The target is the terminase small subunit from Caudoviricetes; the binder is an antibody Fv, numbered sequentially along each chain.

Target sequence: MSMTRRQKREAQQQRADMQAVLGTPEGRRVIAWVLDRCGLLAPNLRADPIHEGRRAVGLDIVSAMEAIDPLILPRILAEEITRKQRDASEQPEELSDED

Starting binder, heavy and light chains: VH: EVQLVESGGGLVQPGGSLRLSCAASGFTFSDYSMNWVRQAPGKGLEWVANIYADDGSTYYVDSVRGRFTISRDNAKNSLYLQMNSLRAEDTAVYYCARGKSDFYYPYPDGFDYWGQGTLVTVSS VL: DIQMTQSPSTLSASVGDRVTITCRASQSVTFRLAWYQQKPRKAPKLLIYKALMLESGVPSRFSGSGSGTEFTLTISSLQPDDFATYYCQQGGPSTSTFGGGTKVEIK

Structure prediction before any mutation:
Amino acid sequence: MSMTRRQKREAQQQRADMQAVLGTPEGRRVIAWVLDRCGLLAPNLRADPIHEGRRAVGLDIVSAMEAIDPLILPRILAEEITRKQRDASEQPEELSDED
Amino acid sequence: EVQLVESGGGLVQPGGSLRLSCAASGFTFSDYSMNWVRQAPGKGLEWVANIYADDGSTYYVDSVRGRFTISRDNAKNSLYLQMNSLRAEDTAVYYCARGKSDFYYPYPDGFDYWGQGTLVTVSS
Amino acid sequence: DIQMTQSPSTLSASVGDRVTITCRASQSVTFRLAWYQQKPRKAPKLLIYKALMLESGVPSRFSGSGSGTEFTLTISSLQPDDFATYYCQQGGPSTSTFGGGTKVEIK
């Protein structure tokens, strides 16, 4: 290993921070939001020259996540599906004496 | 300019051993995961082994596990493949290939630079 | 281990044709998919990485699509320089697997 002691500490901190973010539901939801804004959560992804830069950033983030947990993206996608299904099944509270 | 130059190929009998070398230049060798990929004559590509830059972890295709050892010497900018108990099916051109990803994101994003290969022939 | 199934194995096409090559993974590889071009007696050349990203210096007629288990390489208008063999590769966290290759031949 040819890394300096400082480089080792920086790499360890970056890994620990990503691990902490991925370890909470809140952190995973933020990641899902970012990946969505990067255009990576759509089905049937195709070439998108206009937004290539946003995709590149999103794919770098996916790579960093998968260095921690290679199964994390399917997990985040499954959690998003569950949340959207729950949101779709909820109805506004009605003014009803029976409720 | 990035260069990868393989050497050490040749003719060897079944059960024999051979050591391949790959000399790297034009980039910071210690920052990159390195790979061996082989191609039997007239056949497709087969990934053989890798060694990660960050922790030096090694991985192998099943058919060579226990017989081949990938290693690196970052001070000499060199990658190695020690091949023992060679079989006829190991006959191939062996390529040295650089993983595209950097130290902080060790997943290979594909292999962006390749050597020209060295031929290993295992035959009686 | 993840198996990569590439189709077709051989494809005949003319200059100007739109060419599509498919790669299927036996389990999700998310975006860990690369495409290569190889000409006879030459080392492979990286075309597409992370399933979607065009490698620097590769002509824009090449594009990658897909994620998870199904991936496609498209050449929008085949050129004489594009007759070659193409491979997909999954770059899993531990091991890696190439597809069997697709030879694109002149019709």

Every structure and every effect on binding described here is computed, read from a structure prediction model's own scoring of the interface, and none has been measured.

## Mutant 1

This mutant combines two light-chain mutations, F to V at position 31 in CDR-L1 and M to Y at position 53 in CDR-L2. In the parent sequence, F31 packs against target L40, L45, L59 and L73, while M53 lies against target E52, A56 and L59. The pair is predicted to weaken binding severely, and the parent sequence stays in place. The model finds no reliable placement for either new side chain. V is smaller than F and probably fills the leucine-lined pocket less well, but the cost of each mutation cannot be separated.

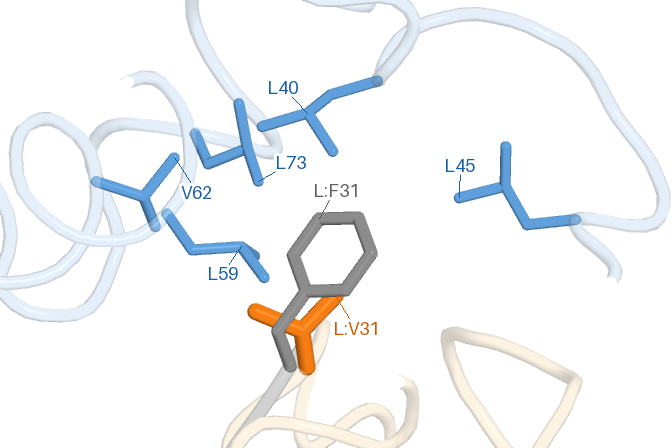
Light-chain F to V at position 31, laid onto the parent pose, with the old side chain gray, the new one orange and target residues L40, L45, L59, V62 and L73 blue. Only one of the repeated predictions is pictured each time, with dashes for its possible hydrogen bonds; the text follows the consensus of the predictions, so the two can differ.

## Mutant 2

Heavy-chain S to R at position 30, in CDR-H1, is joined by light-chain L to P at position 54, in CDR-L2. The parent residues are peripheral: S30 comes only loosely near target S2, and L54 only loosely near target E52. Together the mutations are predicted to be neutral, so the parent sequence is kept. R30 still makes only a marginal approach to S2, while P54 now packs on E52. The added positive charge at position 30 has no acidic partner in its contacts, which may be why it brings no gain.

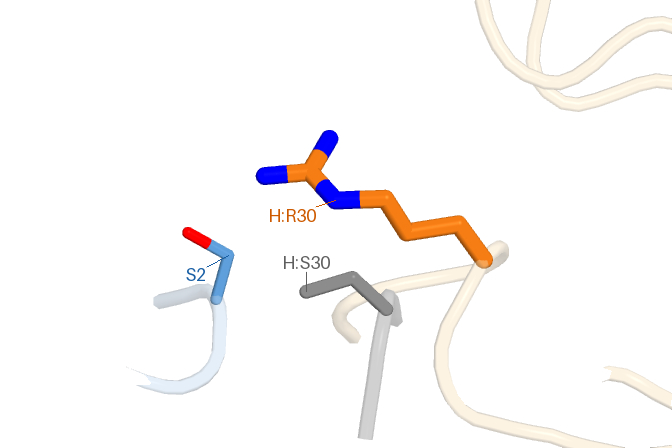
Heavy-chain S to R at position 30, near target S2.

## Mutant 3

Both mutations are in the heavy chain: S to D at position 30 and Y to R at position 105, in CDR-H3. Parent S30 sits loosely by target S2, and Y105 packs on target A64. This mutant scores above the parent sequence by a plain margin and becomes the new parent. R105 forms a salt bridge with target E66 and packs on S63 and A67, whereas D30 has no steady contact. Nearby, heavy-chain D102 gains a hydrogen bond to S63, and Y104 now packs on D60 and S63 instead of A11. The opposite charges of R105 and E66 are the likeliest source of the gain, though S30D was not tested apart.

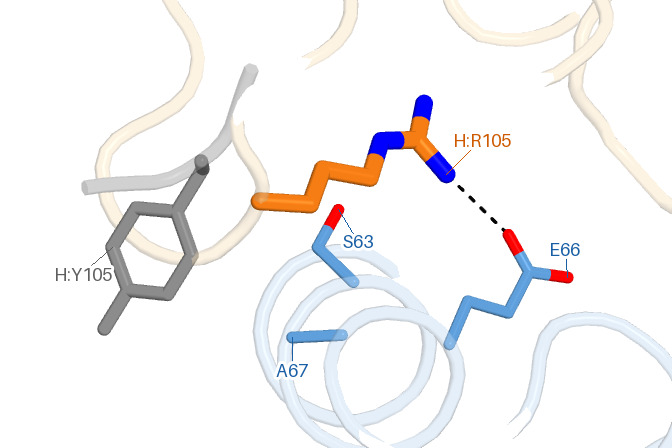
Heavy-chain Y to R at position 105, with the old binder laid onto the new pose, beside target S63, E66 and A67.

## Mutant 4

Heavy-chain Y to F at position 104 comes with light-chain R to S at position 32. In the parent sequence, Y104 packs on target Q14, D60, S63 and A64, and R32 forms a salt bridge with target E66. Binding is predicted to weaken by a large margin, and the parent sequence is retained. F104 keeps its packing on D60, S63 and A64 but leaves Q14; S32 is only loosely near E66. Heavy-chain Y107 also loses its hydrogen bond to the backbone of E66. The uncharged S32 cannot replace the salt bridge, a probable part of the loss, but the two mutations remain entangled.

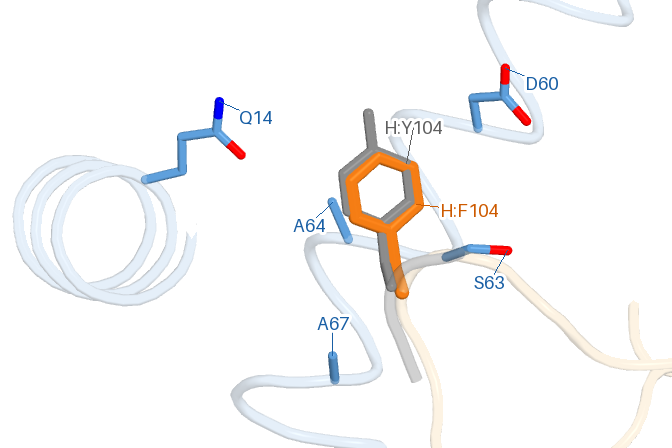
Heavy-chain Y to F at position 104, facing target Q14, D60, S63, A64 and A67.

## Mutant 5

The mutations are heavy-chain D to I at position 102 and light-chain F to S at position 31. Parent D102 hydrogen-bonds to target S63, and F31 packs on target L40, L59 and L73. The result scores far below the parent sequence, which therefore carries on. Neither new residue has a trustworthy placement. S31 is small and polar where the parent has a large nonpolar ring, and the side chain of I102 cannot hydrogen-bond to S63; either change could contribute.

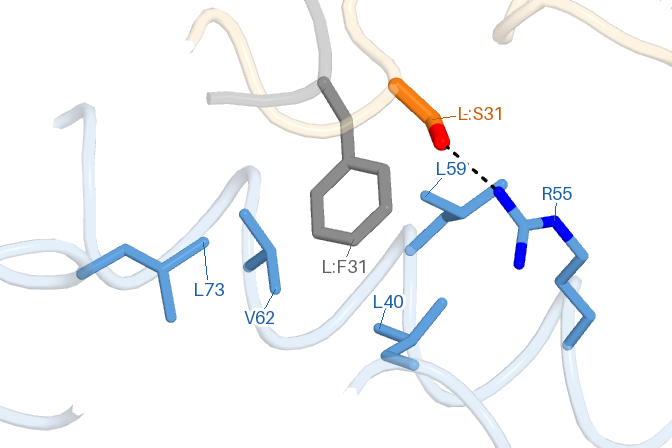
Light-chain F to S at position 31, among target L40, R55, L59, V62 and L73.

## Mutant 6

Two light-chain positions change, T to Y at position 30 and L to T at position 52. T30 hydrogen-bonds to target E66 and packs on L73 and P74; L52 packs on target L45, R55 and L59. The mutant is predicted to be strongly deleterious and is not carried forward. The model settles on no dependable arrangement for Y30 or T52. The much larger Y may fit poorly in the space held by T30, while T52 offers less nonpolar surface than L52. Which matters more is unknown.

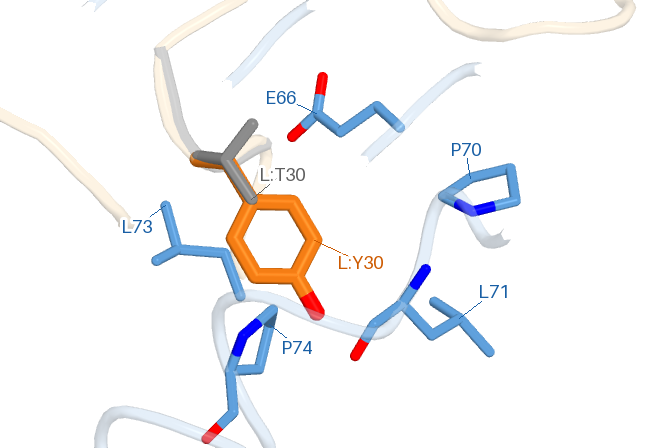
Light-chain T to Y at position 30, laid onto the parent pose, near target E66, P70, L71, L73 and P74.

## Mutant 7

Here light-chain T to R at position 30 accompanies light-chain K to N at position 50. T30 holds the same contacts with target E66, L73 and P74 as before. K50 packs on target L59, pairs with D60 in a salt bridge and hydrogen-bonds to S63. Again the predicted loss is large, leaving the parent sequence unchanged. No firm placement emerges for either replacement. N50 lacks the charge needed to pair with D60, a plausible contributor. Positive charge near E66 might be expected to help R30, so charge at that position does not explain the result.

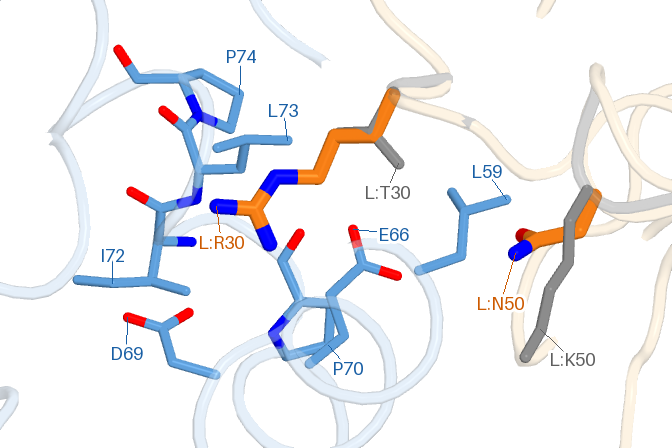
Light-chain T to R at position 30 and K to N at position 50, laid onto the parent pose, with target L59, E66, D69, P70, I72, L73 and P74.

## Mutant 8

In the heavy chain, D becomes E at position 31 and R becomes Y at position 105. D31 packs on target M1 and hydrogen-bonds to its backbone; R105 packs on S63 and A67 and forms the salt bridge with E66. This mutant scores plainly below the parent sequence, which is kept. E31 is left only loosely near M1. Y105 hydrogen-bonds to target Q14 and packs on A64, while D102 loses its hydrogen bond to S63 and Y104 shifts from D60 and S63 toward A11. Y105 carries no charge to pair with E66, a likely part of the loss, although E31 may add to it.

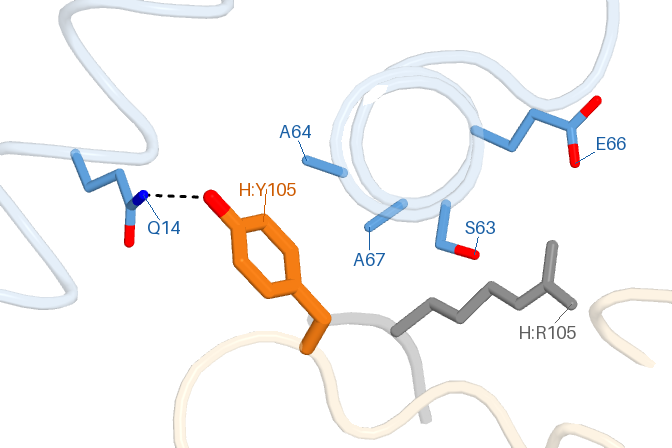
Heavy-chain R to Y at position 105, near target Q14, S63, A64, E66 and A67.

## Mutant 9

Heavy-chain D to H at position 102 is paired with light-chain F to T at position 31. The parent residues supply a hydrogen bond from D102 to target S63 and packing from F31 on target L40, L59 and L73. Binding is predicted to be far weaker, so neither mutation is retained. The new side chains have no placement that can be relied on. T31 is smaller and more polar than F, which probably suits these leucines poorly, but H102 may share the blame.

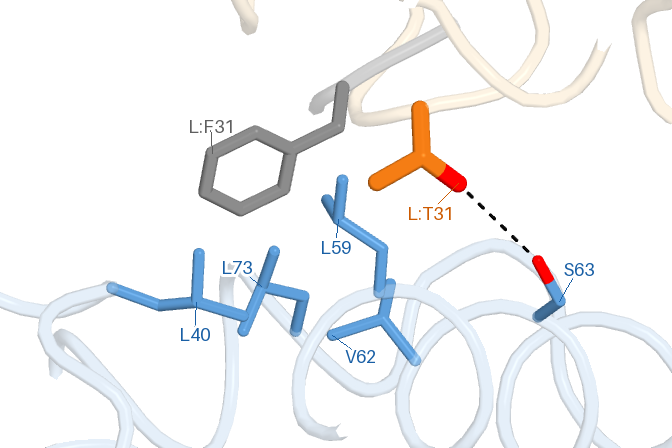
Light-chain F to T at position 31, beside target L40, L59, V62, S63 and L73.

## Mutant 10

Neighboring heavy-chain residues change together: Y to E at position 104 and R to N at position 105. Y104 packs on target Q14, D60, S63 and A64, and R105 packs on S63 and A67 while bridging to E66. The pair is predicted to be deleterious, by a plain margin, and the parent sequence continues. E104 only loosely approaches Q14, and N105 retains packing on S63 alone. Heavy-chain Y107 and light-chain K50 also lose hydrogen bonds, to the backbone of E66 and to S63 respectively. A negative residue near D60 and the loss of positive charge near E66 both look unfavorable, with their shares unresolved.

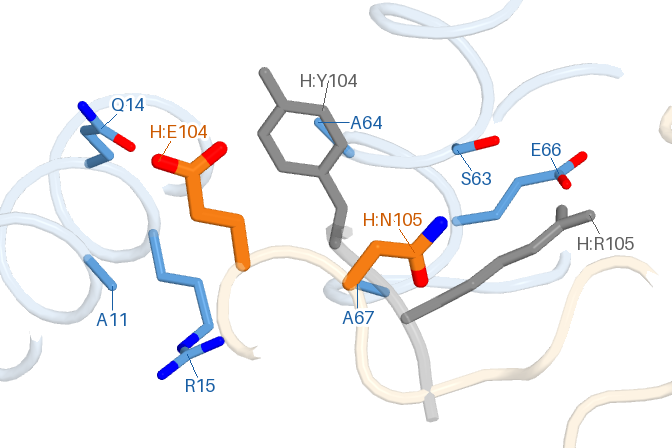
Heavy-chain Y to E at position 104 and R to N at position 105, facing target A11, Q14, R15, S63, A64, E66 and A67.

## Mutant 11

The changes are heavy-chain D to H at position 102 and light-chain M to I at position 53. D102 hydrogen-bonds to target S63; M53 packs on target A56 and L59. The mutant scores below the parent sequence, clearly though not drastically, and is set aside. I53 preserves both packing contacts, but H102 is only loosely near target M3. Heavy-chain R105 loses its salt bridge with E66, and Y104 no longer packs on D60 or S63. Because I53 is also nonpolar and keeps its place, the contacts point more toward position 102, without proving it.

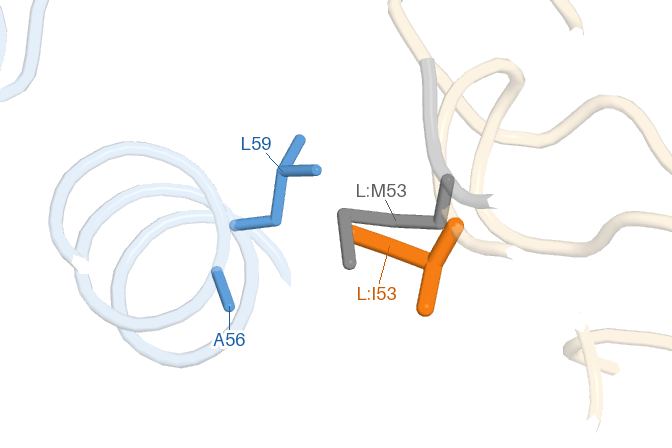
Light-chain M to I at position 53, against target A56 and L59.

## Mutant 12

Two F residues enter: heavy-chain R to F at position 105 and light-chain L to F at position 52. R105 has its packing on target S63 and A67 and its salt bridge with E66; L52 packs on target L45, R55 and L59. A large loss of binding is predicted, and the parent sequence stands. The whole pose shifts. F105 packs on D60, S63 and A64, while F52 keeps R55 and L59 but loses L45. The D102 hydrogen bond to S63 disappears too. F105 cannot form the ionic contact with E66, which likely hurts, but the larger F52 may also contribute.

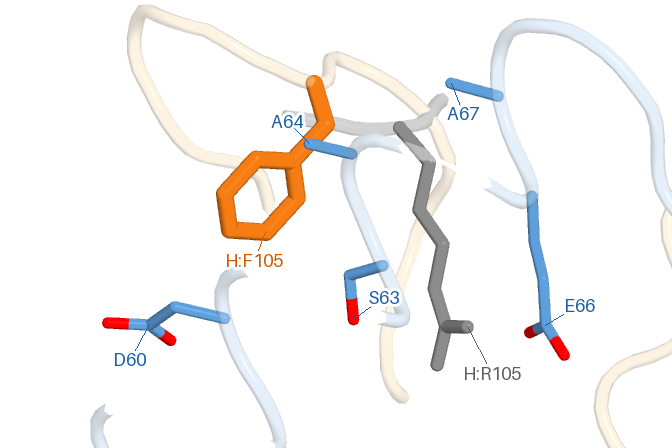
Heavy-chain R to F at position 105, near target D60, S63, A64, E66 and A67.

## Mutant 13

Both mutations fall in light-chain CDR-L1: S to I at position 28 and T to N at position 30. S28 is only loosely near target P74. T30 hydrogen-bonds to target E66 and packs on L73 and P74. Together they are predicted to strengthen binding plainly, and this mutant becomes the parent sequence. I28 now packs on P74. N30 keeps the hydrogen bond to E66 and the packing on L73, and adds a hydrogen bond to the backbone of P70. Greater nonpolar surface at position 28 and the polar amide at position 30 may both help; their contributions are not separated.

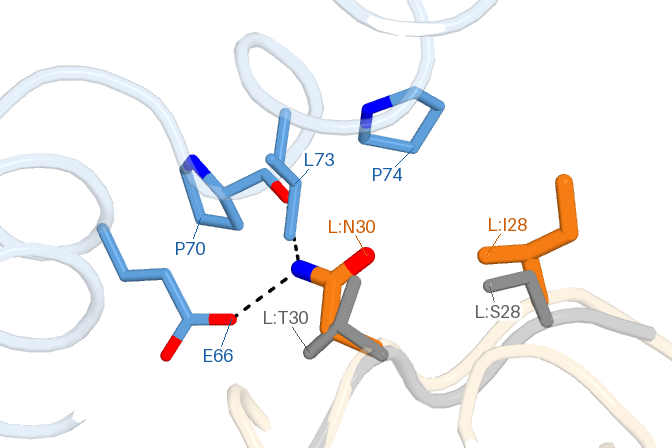
Light-chain S to I at position 28 and T to N at position 30, beside target E66, P70, L73 and P74.

## Mutant 14

Light-chain F to I at position 31 is combined with light-chain L to P at position 52. F31 packs on target L40, L59 and L73, and L52 on L59. The mutant falls far below the parent sequence in predicted binding and is not adopted. Neither I31 nor P52 is placed with confidence. I31 is nonpolar but lacks the aromatic ring of F, so hydrophobic character alone may not suffice there; P52 could equally be responsible.

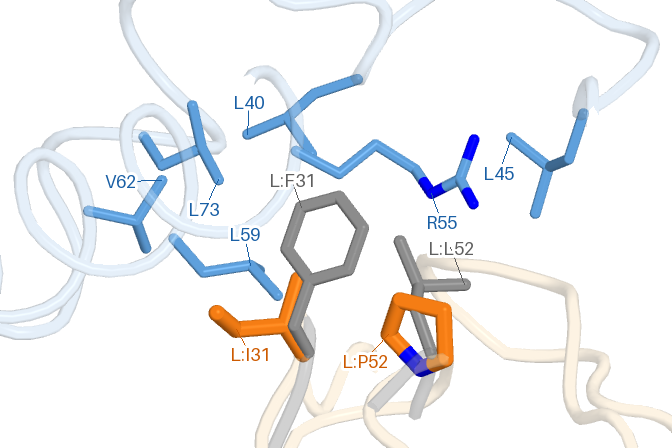
Light-chain F to I at position 31 and L to P at position 52, laid onto the parent pose, near target L40, L45, R55, L59, V62 and L73.

## Mutant 15

Heavy-chain D to V at position 102 joins light-chain F to L at position 31. D102 provides the hydrogen bond to target S63, and F31 the packing on target L40, L59 and L73. Once more the mutations are predicted to be severely deleterious, and the parent sequence remains. No credible placement is found for V102 or L31. V102 has no polar side-chain group to replace the hydrogen bond, while L31 lacks an aromatic ring; the result does not divide the loss between them.

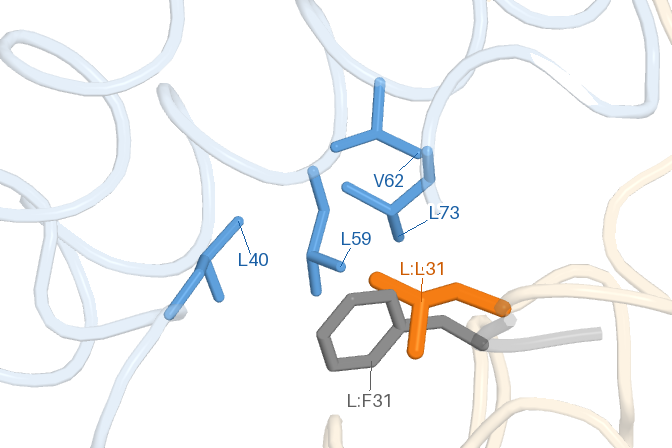
Light-chain F to L at position 31, among target L40, L59, V62 and L73.

## Mutant 16

Heavy-chain D to I at position 102 appears with light-chain F to Y at position 31. The parent contacts are D102 with target S63, and F31 with target L40, L59 and L73. Predicted binding drops by a large margin, so the parent sequence is unchanged. Y31 preserves all of the F31 packing and adds a hydrogen bond to the backbone of L40. I102, by contrast, has no steady contact, Y104 loses D60 and S63, and R105 no longer packs on S63. Loss of the polar D102 side chain is therefore the more likely cause, though Y31 is not cleared.

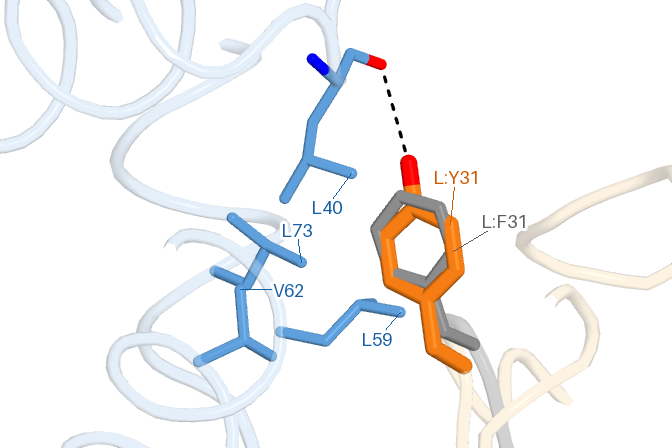
Light-chain F to Y at position 31, facing target L40, L59, V62 and L73.

## The best design

The best design overall is mutant 13, carrying heavy-chain S30D and Y105R with light-chain S28I and T30N. It is predicted to bind far better than the starting sequence.

Final binder, heavy and light chains: VH: EVQLVESGGGLVQPGGSLRLSCAASGFTFDDYSMNWVRQAPGKGLEWVANIYADDGSTYYVDSVRGRFTISRDNAKNSLYLQMNSLRAEDTAVYYCARGKSDFYRPYPDGFDYWGQGTLVTVSS VL: DIQMTQSPSTLSASVGDRVTITCRASQIVNFRLAWYQQKPRKAPKLLIYKALMLESGVPSRFSGSGSGTEFTLTISSLQPDDFATYYCQQGGPSTSTFGGGTKVEIK

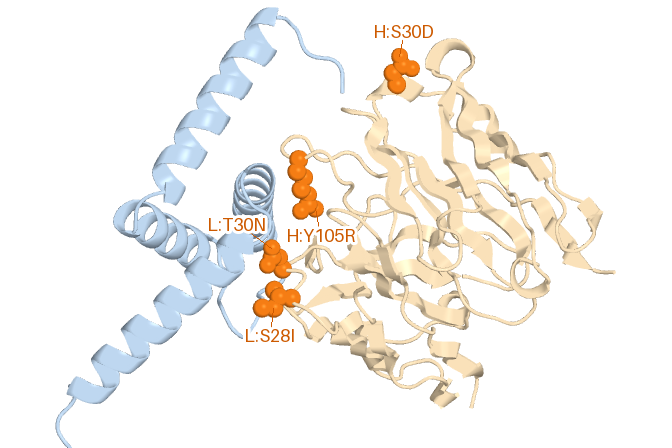
The complete final complex, with the target pale blue, the binder pale orange and the side chains that differ from the start shown as orange spheres.

## What this target wants from a binder

The predictions favor positive charge opposite the target's acidic residues. Heavy-chain R105 and light-chain R32 pair with E66, and light-chain K50 pairs with D60. Y, N and F at heavy-chain position 105 all accompany losses, as do S at light-chain 32 and N at light-chain 50, though always with a second mutation.

Light-chain position 31 favors F against L40, L59 and L73. V, S, T, I and L all appear in failed pairs; Y keeps the packing, so its own effect remains open. Nearby, nonpolar L52 and M53 suit the surface around L59. Replacing L52 with T, F or P is unpromising in the pairs tried, while I at position 53 at least preserves the packing.

At heavy-chain position 102, the predictions favor D, which hydrogen-bonds to S63; H, I and V never appear without a loss. Y104 beside it packs across D60, S63 and A64, and acidic E looks like a poor substitute. D31, which reaches M1, is also worth keeping, though E was tried there only alongside the loss of R105.

At the light-chain edge, I28 against P74 and N30 near E66 and P70 are favored as a pair. Y or R at position 30 is best avoided on present evidence. Heavy-chain position 30 makes little contact and seems the more tolerant place for change.